Researcher: The target is PTS sugar transporter subunit IIA from Cetobacterium: MFKIIVSGHGEFASAIEKTLEYIIGKQENIDYINFNNGMGIKELEERYIESVLKNEDRETLFLTDLAGGTPFSTAVTLSQSMKDIYVLGGINIPTILAAIEYRDQESLEKTVGDIINHGKESIVTFQKKELNDNFQNDDGI

The starting binder is a nanobody, numbered sequentially along its chain: QVQLQESGGGLVQPGGSLRLSCAASGSIADINASGWYRQPPGKQREWVATINKDGRTLYADSVKGRFAISRDNAKNTVYLQMNDLKPEDTAVYYCNARSKDGSSWGQGTQVTVSS

Here is the predicted structure of the unmutated complex.
């Protein structure tokens, strides 16, 4: 079971925790780390390191709110200094649900691509299709 | 990839002190994080303390203020000074070193805190 770390600006991570608890109940081996106003990059990094180290040698997946934001960049820096750390940015609820589903089945190395694709494919729009009334113009034929 | 060997474990009375050493087979100067974990009887292994490449230290809440981690890069050794020991500190203590190439573990040293 790989570790999941949810992190983002403000109360992103804590709001996700409450949302997931409502939808699917409390989940083990997930840490939620907010990047709050007034927090420095060093403090954020320390919280990430502590969370990763609690997971010993297991693979870790960071799920962050914005690609290129401070949570994302801090996790990327950590992934360059420690093995088996993967970082996603711009995640949504379906991305997190896919990560939870896959974490007991296969290694993160094998599943991270599928998790990304699930998150991307979950962004949909309602397509309003105009009815083509030209069918009435076909003289009963 | 370094090899790690712990030493300094033993039996100690509550309130006592003990110093653990973790000798590495190679340079620890480039290791991004090194530290200590412990496995209490019948429980999962848990994190205790870490020292970063830049020398900053982090501690689990249960040991903060009682334990001190340090390292000597010239001797390739990481130390854990344990003060004010409690029965709940009884565990097998493992040294760990983490880098971009993976993780190394020692074989463990027993610490027993008993009156």
């Amino acid at each position: 079971m790989f570790k999941i770390i949810v992190s983002g600006h403000g109360e992103f991570a804590s709001a996700i925790e409450k949302t997931l608890e409502y939808i699917i109940g409390k989940q083990e081996n997930i840490d939620y780390i907010n990047f709050n106003n007034g927090m420095g990059i060093k403090e954020l990094e320390e919280r990430y390191i502590e969370s990763v180290l609690k997971n010993e040698d297991r693979e870790t997946l960071f799920l962050t709110d914005l690609a290129g934001g401070t949570p994302f960049s801090t996790a990327v820096t950590l992934s360059q200094s420690m093995k088996d750390i993967y970082v996603l940015g711009g995640i949504n609820i379906p991305t997190i649900l896919a990560a939870i589903e896959y974490r007991d089945q296969e290694s993160l190395e094998k599943t991270v691509g599928d998790i990304i694709n699930h998150g991307k494919e979950s962004i949909v729009t309602f397509q309003k299709k105009e009815l083509n009334d030209n069918f009435q113009n076909d003289d009963g034929i | 990839q370094v090899q790690l060997q712990e030493s300094g474990g033993g039996l100690v009375q509550p309130g006592g002190s003990l110093r653990l050493s973790c000798a590495a087979s190679g340079s620890i100067a480039d290791i991004n994080a090194s530290g200590w974990y412990r496995q209490p009887p019948g429980k999962q292994r848990e994190w205790v303390a870490t020292i970063n490449k830049d020398g900053r230290t982090l501690y689990a809440d249960s040991v903060k203020g009682r334990f001190a981690i340090s390292r000597d890069n010239a001797k390739n050794t990481v130390y854990l000074q344990m003060n004010d020991l409690k029965p709940e500190d009884t565990a097998v203590y493992y040294c760990n070193a983490r880098s971009k190439d993976g993780s190394s573990w020692g074989q463990g040293t027993q610490v027993t805190v008993s009156s």

Where do they meet?

Modeller: At an acidic, helical surface and its adjoining loops. The binder's CDR2 and framework cover target E45, E46, I49, E50 and L53. Framework and CDR3 meet target E56 and D57, while CDR1 and CDR3 reach target S81 and K83. Every structure and outcome here is computed, and nothing is measured. Each mutant is compared with the reference, the best design so far.

Researcher: Do L58R and R98A together give stronger binding than the starting design?

Modeller: No, predicted binding weakens greatly. Binder L58, in CDR2, rests against target E46 and I49, while R98, in CDR3, lies on target L53 and hydrogen-bonds to the E56 backbone. The mutant has no reliable docking, and this pair cannot tell us which mutation is responsible.

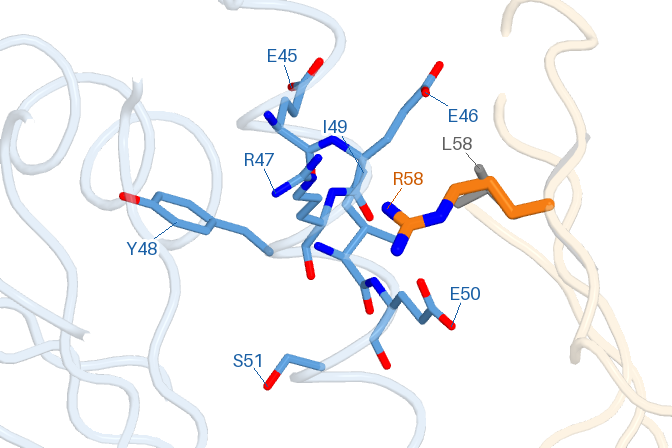
L58R laid onto the reference pose near target E46, I49 and E50, with the old side chain gray, the new one orange and target residues blue. These views use one predicted model apiece and draw its polar contacts as dashes; only those that persist from model to model count as bonds in the text.

Researcher: Explain what D101S does to binding.

Modeller: It impairs predicted binding, and the complex becomes uncertain. Binder D101, in CDR3, only grazes target K83. Losing a negative charge near that lysine may matter, but so faint a contact explains little.

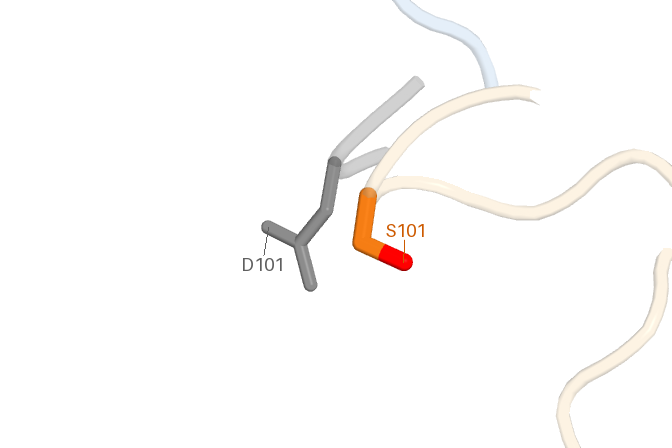
D101S, with no target residue close enough to draw.

Researcher: Is binding better after T50I, or not?

Modeller: Not. It's predicted to be far worse, with no dependable placement. Binder T50, in CDR2, sits against target L53. Isoleucine might seem a natural partner for leucine, but it is larger and lacks the hydroxyl, so I suspect a snug fit is disturbed.

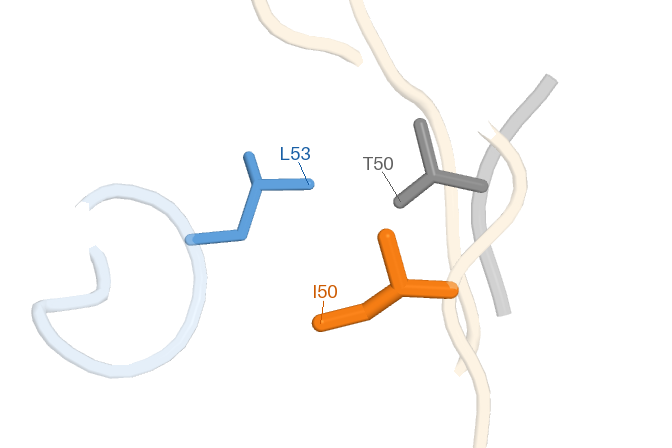
T50I beside target L53.

Researcher: Does S103T strengthen binding?

Modeller: No, modelled binding falls sharply. Binder S103, in CDR3, hydrogen-bonds to target D57. Threonine keeps the hydroxyl, yet the mutant cannot be placed with confidence. Its extra methyl may hinder the geometry that bond needs.

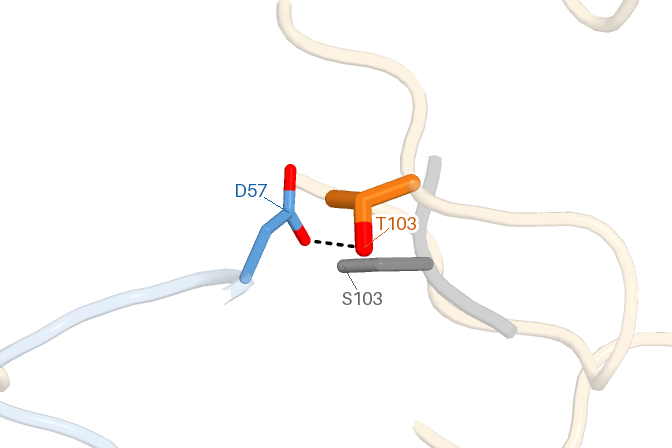
S103T beside target D57.

Researcher: Explain the effect of R98Q.

Modeller: It severely impairs predicted binding and leaves the pose in doubt. Glutamine can donate hydrogen bonds, but it is shorter than arginine and neutral. It probably cannot both cover target L53 and reach the E56 backbone, and it offers the acidic loop no opposite charge.

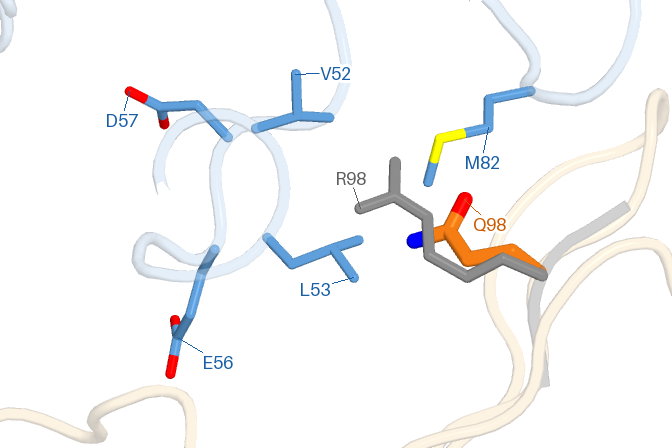
R98Q among target L53, E56, D57 and M82.

Researcher: Is binding better after S99L?

Modeller: No, it's expected to be much worse, without a convincing complex. Binder S99, in CDR3, makes a backbone-to-backbone hydrogen bond with target K83. Leucine has the same backbone atoms, so its greasy bulk may instead unsettle the loop.

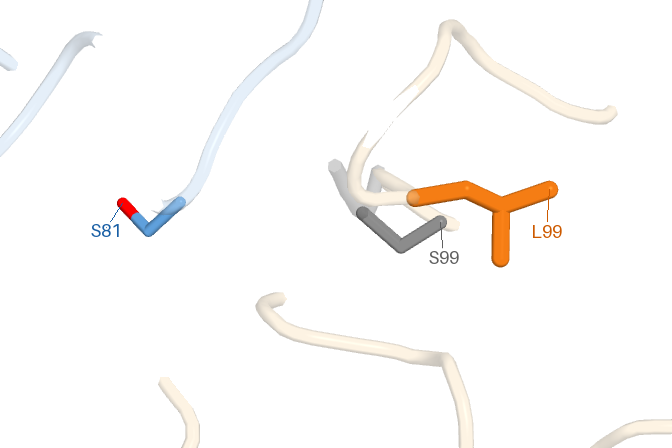
S99L laid onto the reference pose near target S81.

Researcher: Do S99N and K100G together bring stronger binding?

Modeller: No, computed binding drops steeply and no trustworthy pose emerges. In the reference, these CDR3 residues pair their backbones with target K83 and S81, respectively. Glycine could make that stretch too flexible, though its effect cannot be separated from the asparagine's.

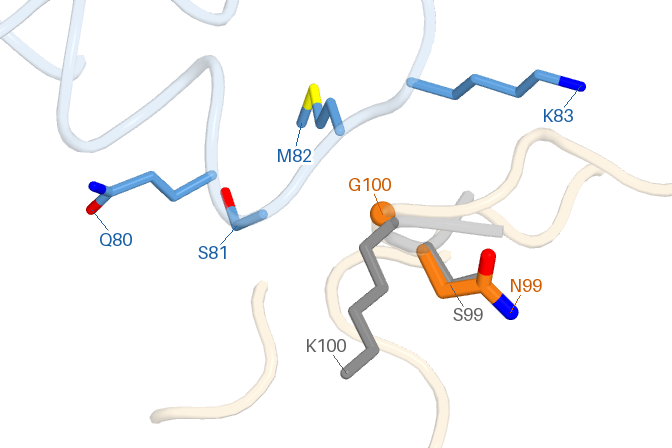
S99N and K100G laid onto the reference pose along target Q80 to K83.

Researcher: Explain what S99D does.

Modeller: It enhances predicted binding, and this mutant becomes the reference. Binder D99 keeps the backbone bond to target K83, with no new contact to explain the gain. A small, negative side chain may suit the lysine's surroundings or steady the loop where leucine does not.

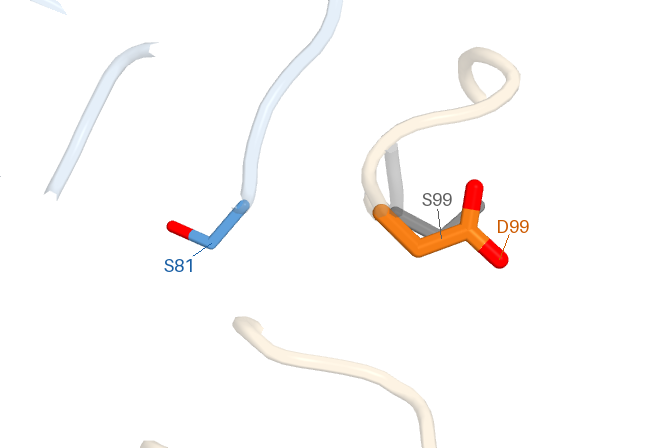
S99D near target S81.

Researcher: With D99 in place, is binding better after L58R alone?

Modeller: No, it's predicted to be far worse, and the docking is unreliable. So this mutation is harmful even without R98A. Target E46 and E50 might look inviting for arginine, but the leucine's nonpolar contact with I49 and E46 seems to matter more.

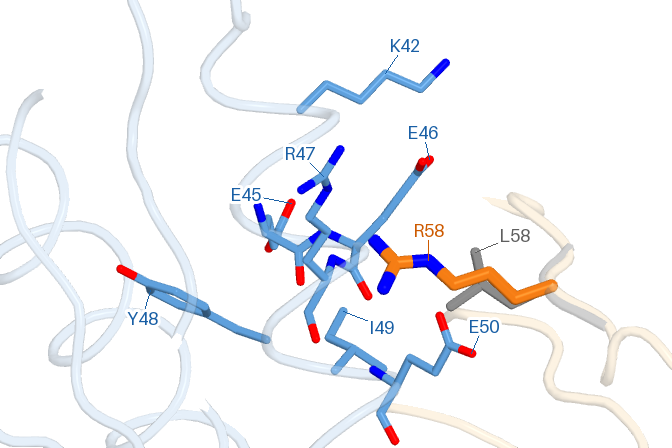
L58R laid onto the reference pose near target E46, I49 and E50.

Researcher: Does R98L give stronger binding?

Modeller: No, predicted binding is much weaker, with no settled pose. In this reference, binder R98 leans on target M82 and still bonds to the E56 backbone. Leucine could suit methionine, but its side chain cannot hydrogen-bond. Taken with glutamine, this suggests the position needs arginine's reach and charge.

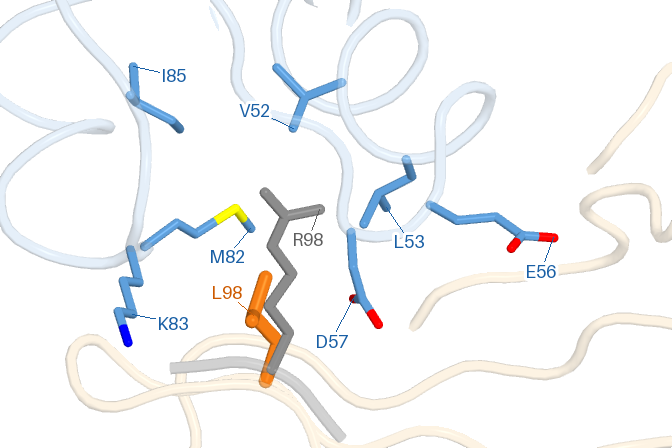
R98L laid onto the reference pose near target E56, D57 and M82.

Researcher: Explain how R56P affects binding.

Modeller: It badly impairs modelled binding, leaving the arrangement uncertain. Binder R56, in CDR2, forms salt bridges with target E45 and E46, despite lying against the like-charged K42. Proline cannot make those bridges and may also distort the backbone.

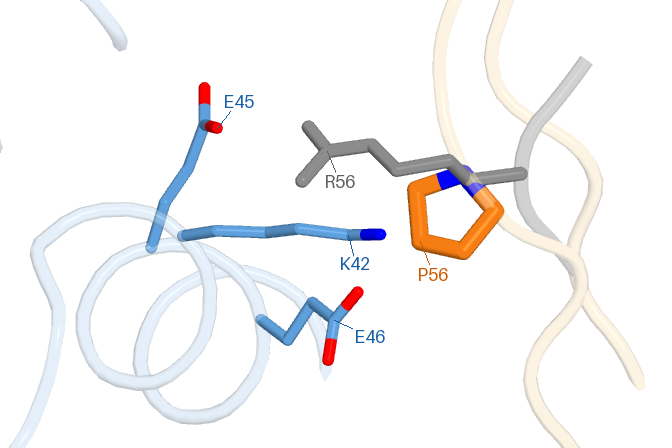
R56P laid onto the reference pose beside target K42, E45 and E46.

Researcher: Is binding better after N32Y with R98Q, or not?

Modeller: Not. The prediction is far worse, with no credible docking. Binder N32, in CDR1, touches target S81 and hydrogen-bonds to its backbone, while R98 holds E56 and M82. R98Q was already damaging in the starting design, so we learn only that tyrosine does not rescue it.

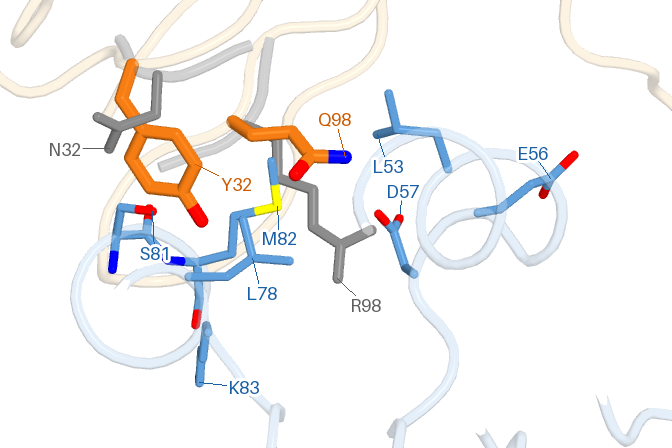
N32Y and R98Q laid onto the reference pose near target E56, S81 and M82.

Researcher: Does A33F bring about stronger binding?

Modeller: Yes, much stronger binding is predicted, making this the new reference. Binder A33, in CDR1, scarcely reaches target M82, whereas phenylalanine nestles against I49, L78 and M82. The ring probably fills a hydrophobic space that alanine leaves open, outweighing the loss of packing between binder K100 and target S81.

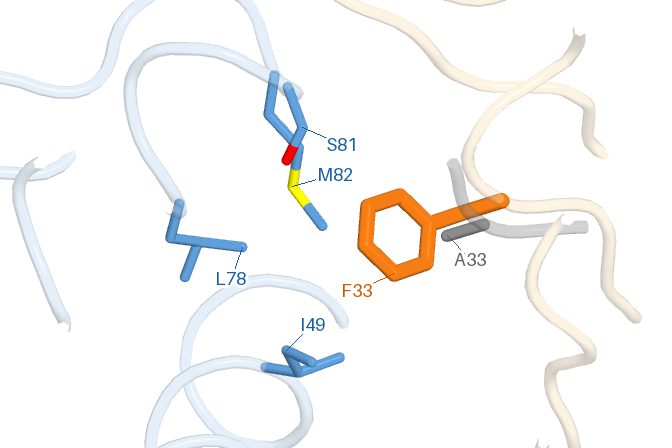
A33F among target I49, L78, S81 and M82.

Researcher: Explain what K100R does.

Modeller: It leaves predicted binding about unchanged, so K100 stays. Either residue makes the same backbone hydrogen bond with target S81, which is presumably why one long, positive side chain can stand in for another.

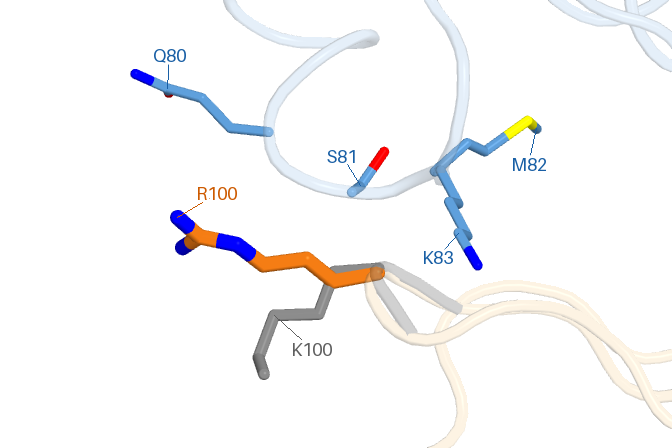
K100R beside target Q80 to K83.

Researcher: Is binding better after D30S?

Modeller: Not better; it's computed to be much the same, and D30 stays. Neither aspartate nor serine at this CDR1 position has a lasting contact with the target.

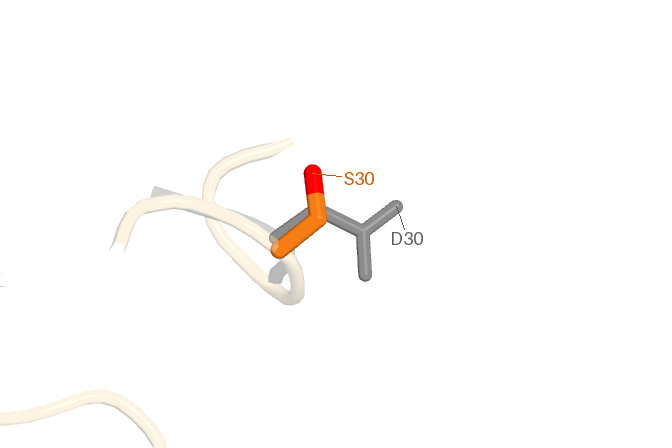
D30S, with no target residue near enough to show.

Researcher: Does S34L strengthen binding?

Modeller: No; predicted binding roughly matches the reference, which keeps S34. Although it follows F33 in CDR1, neither serine nor leucine here engages the target consistently. Added hydrophobic bulk seems to help only where it meets a partner.

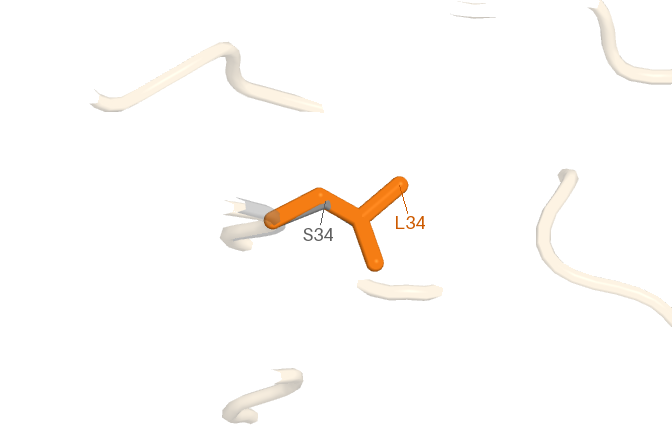
S34L, with no target residue within drawing range.

Researcher: Explain what N52I and K53S do together.

Modeller: They enhance predicted binding, and both enter the reference. Neither original CDR2 residue contacts the target steadily. Now binder I52 just brushes target I49, while S53 remains out of contact. Elsewhere, binder F33 and K100 gain packing against target S81, and N32 loses its hydrogen bond there. A subtle resettling may explain the gain, but neither mutation can be credited alone.

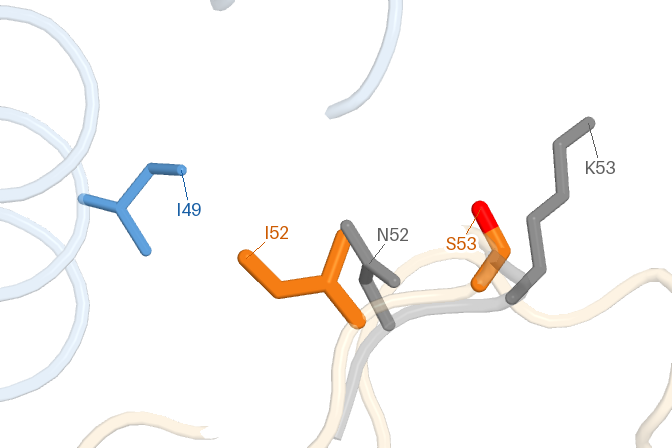
N52I and K53S near target I49.

Researcher: Which design comes out best overall?

Modeller: The one carrying A33F, N52I, K53S and S99D. It has a confidently modelled interface and is predicted to bind far better than the start: QVQLQESGGGLVQPGGSLRLSCAASGSIADINFSGWYRQPPGKQREWVATIISDGRTLYADSVKGRFAISRDNAKNTVYLQMNDLKPEDTAVYYCNARDKDGSSWGQGTQVTVSS

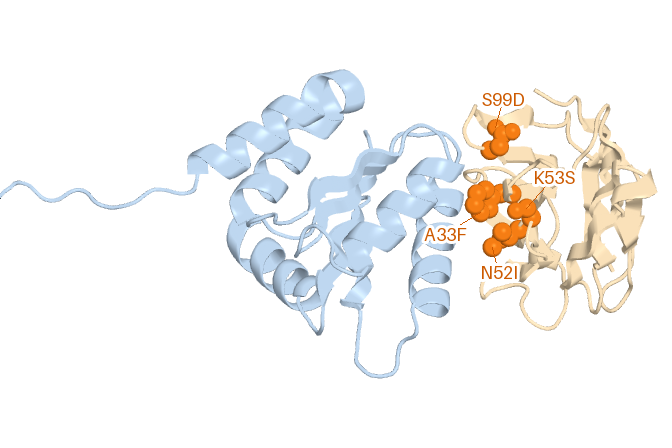
The whole final complex, with the target pale blue, the binder pale orange and side chains that differ from the start as orange spheres.

Researcher: What does this target want from a binder?

Modeller: The predictions favor a hydrophobic core with polar anchors around it. Binder F33 supplies an aromatic ring against target I49 and M82, L58 adds nonpolar contact with I49, and compact T50 covers L53 alongside framework Y37 and W47.

For the acidic surface, they favor arginines in particular places: binder R56 at target E45 and E46, R45 at the E56 side chain, and R98 at its backbone. Binder S103 and W105 hydrogen-bond to target D57, and the K100 backbone pairs with target S81, with arginine serving about equally. Aspartate is preferred at binder 99 and 101, and I52 with S53 as a pair, though the contacts leave the reasons unclear.

The predictions argue against replacing R98, putting proline at 56 or arginine at 58, placing greasy bulk at 99, or enlarging T50 or S103 even modestly. Added size pays most clearly where a small side chain faces uncovered hydrophobic surface on the target.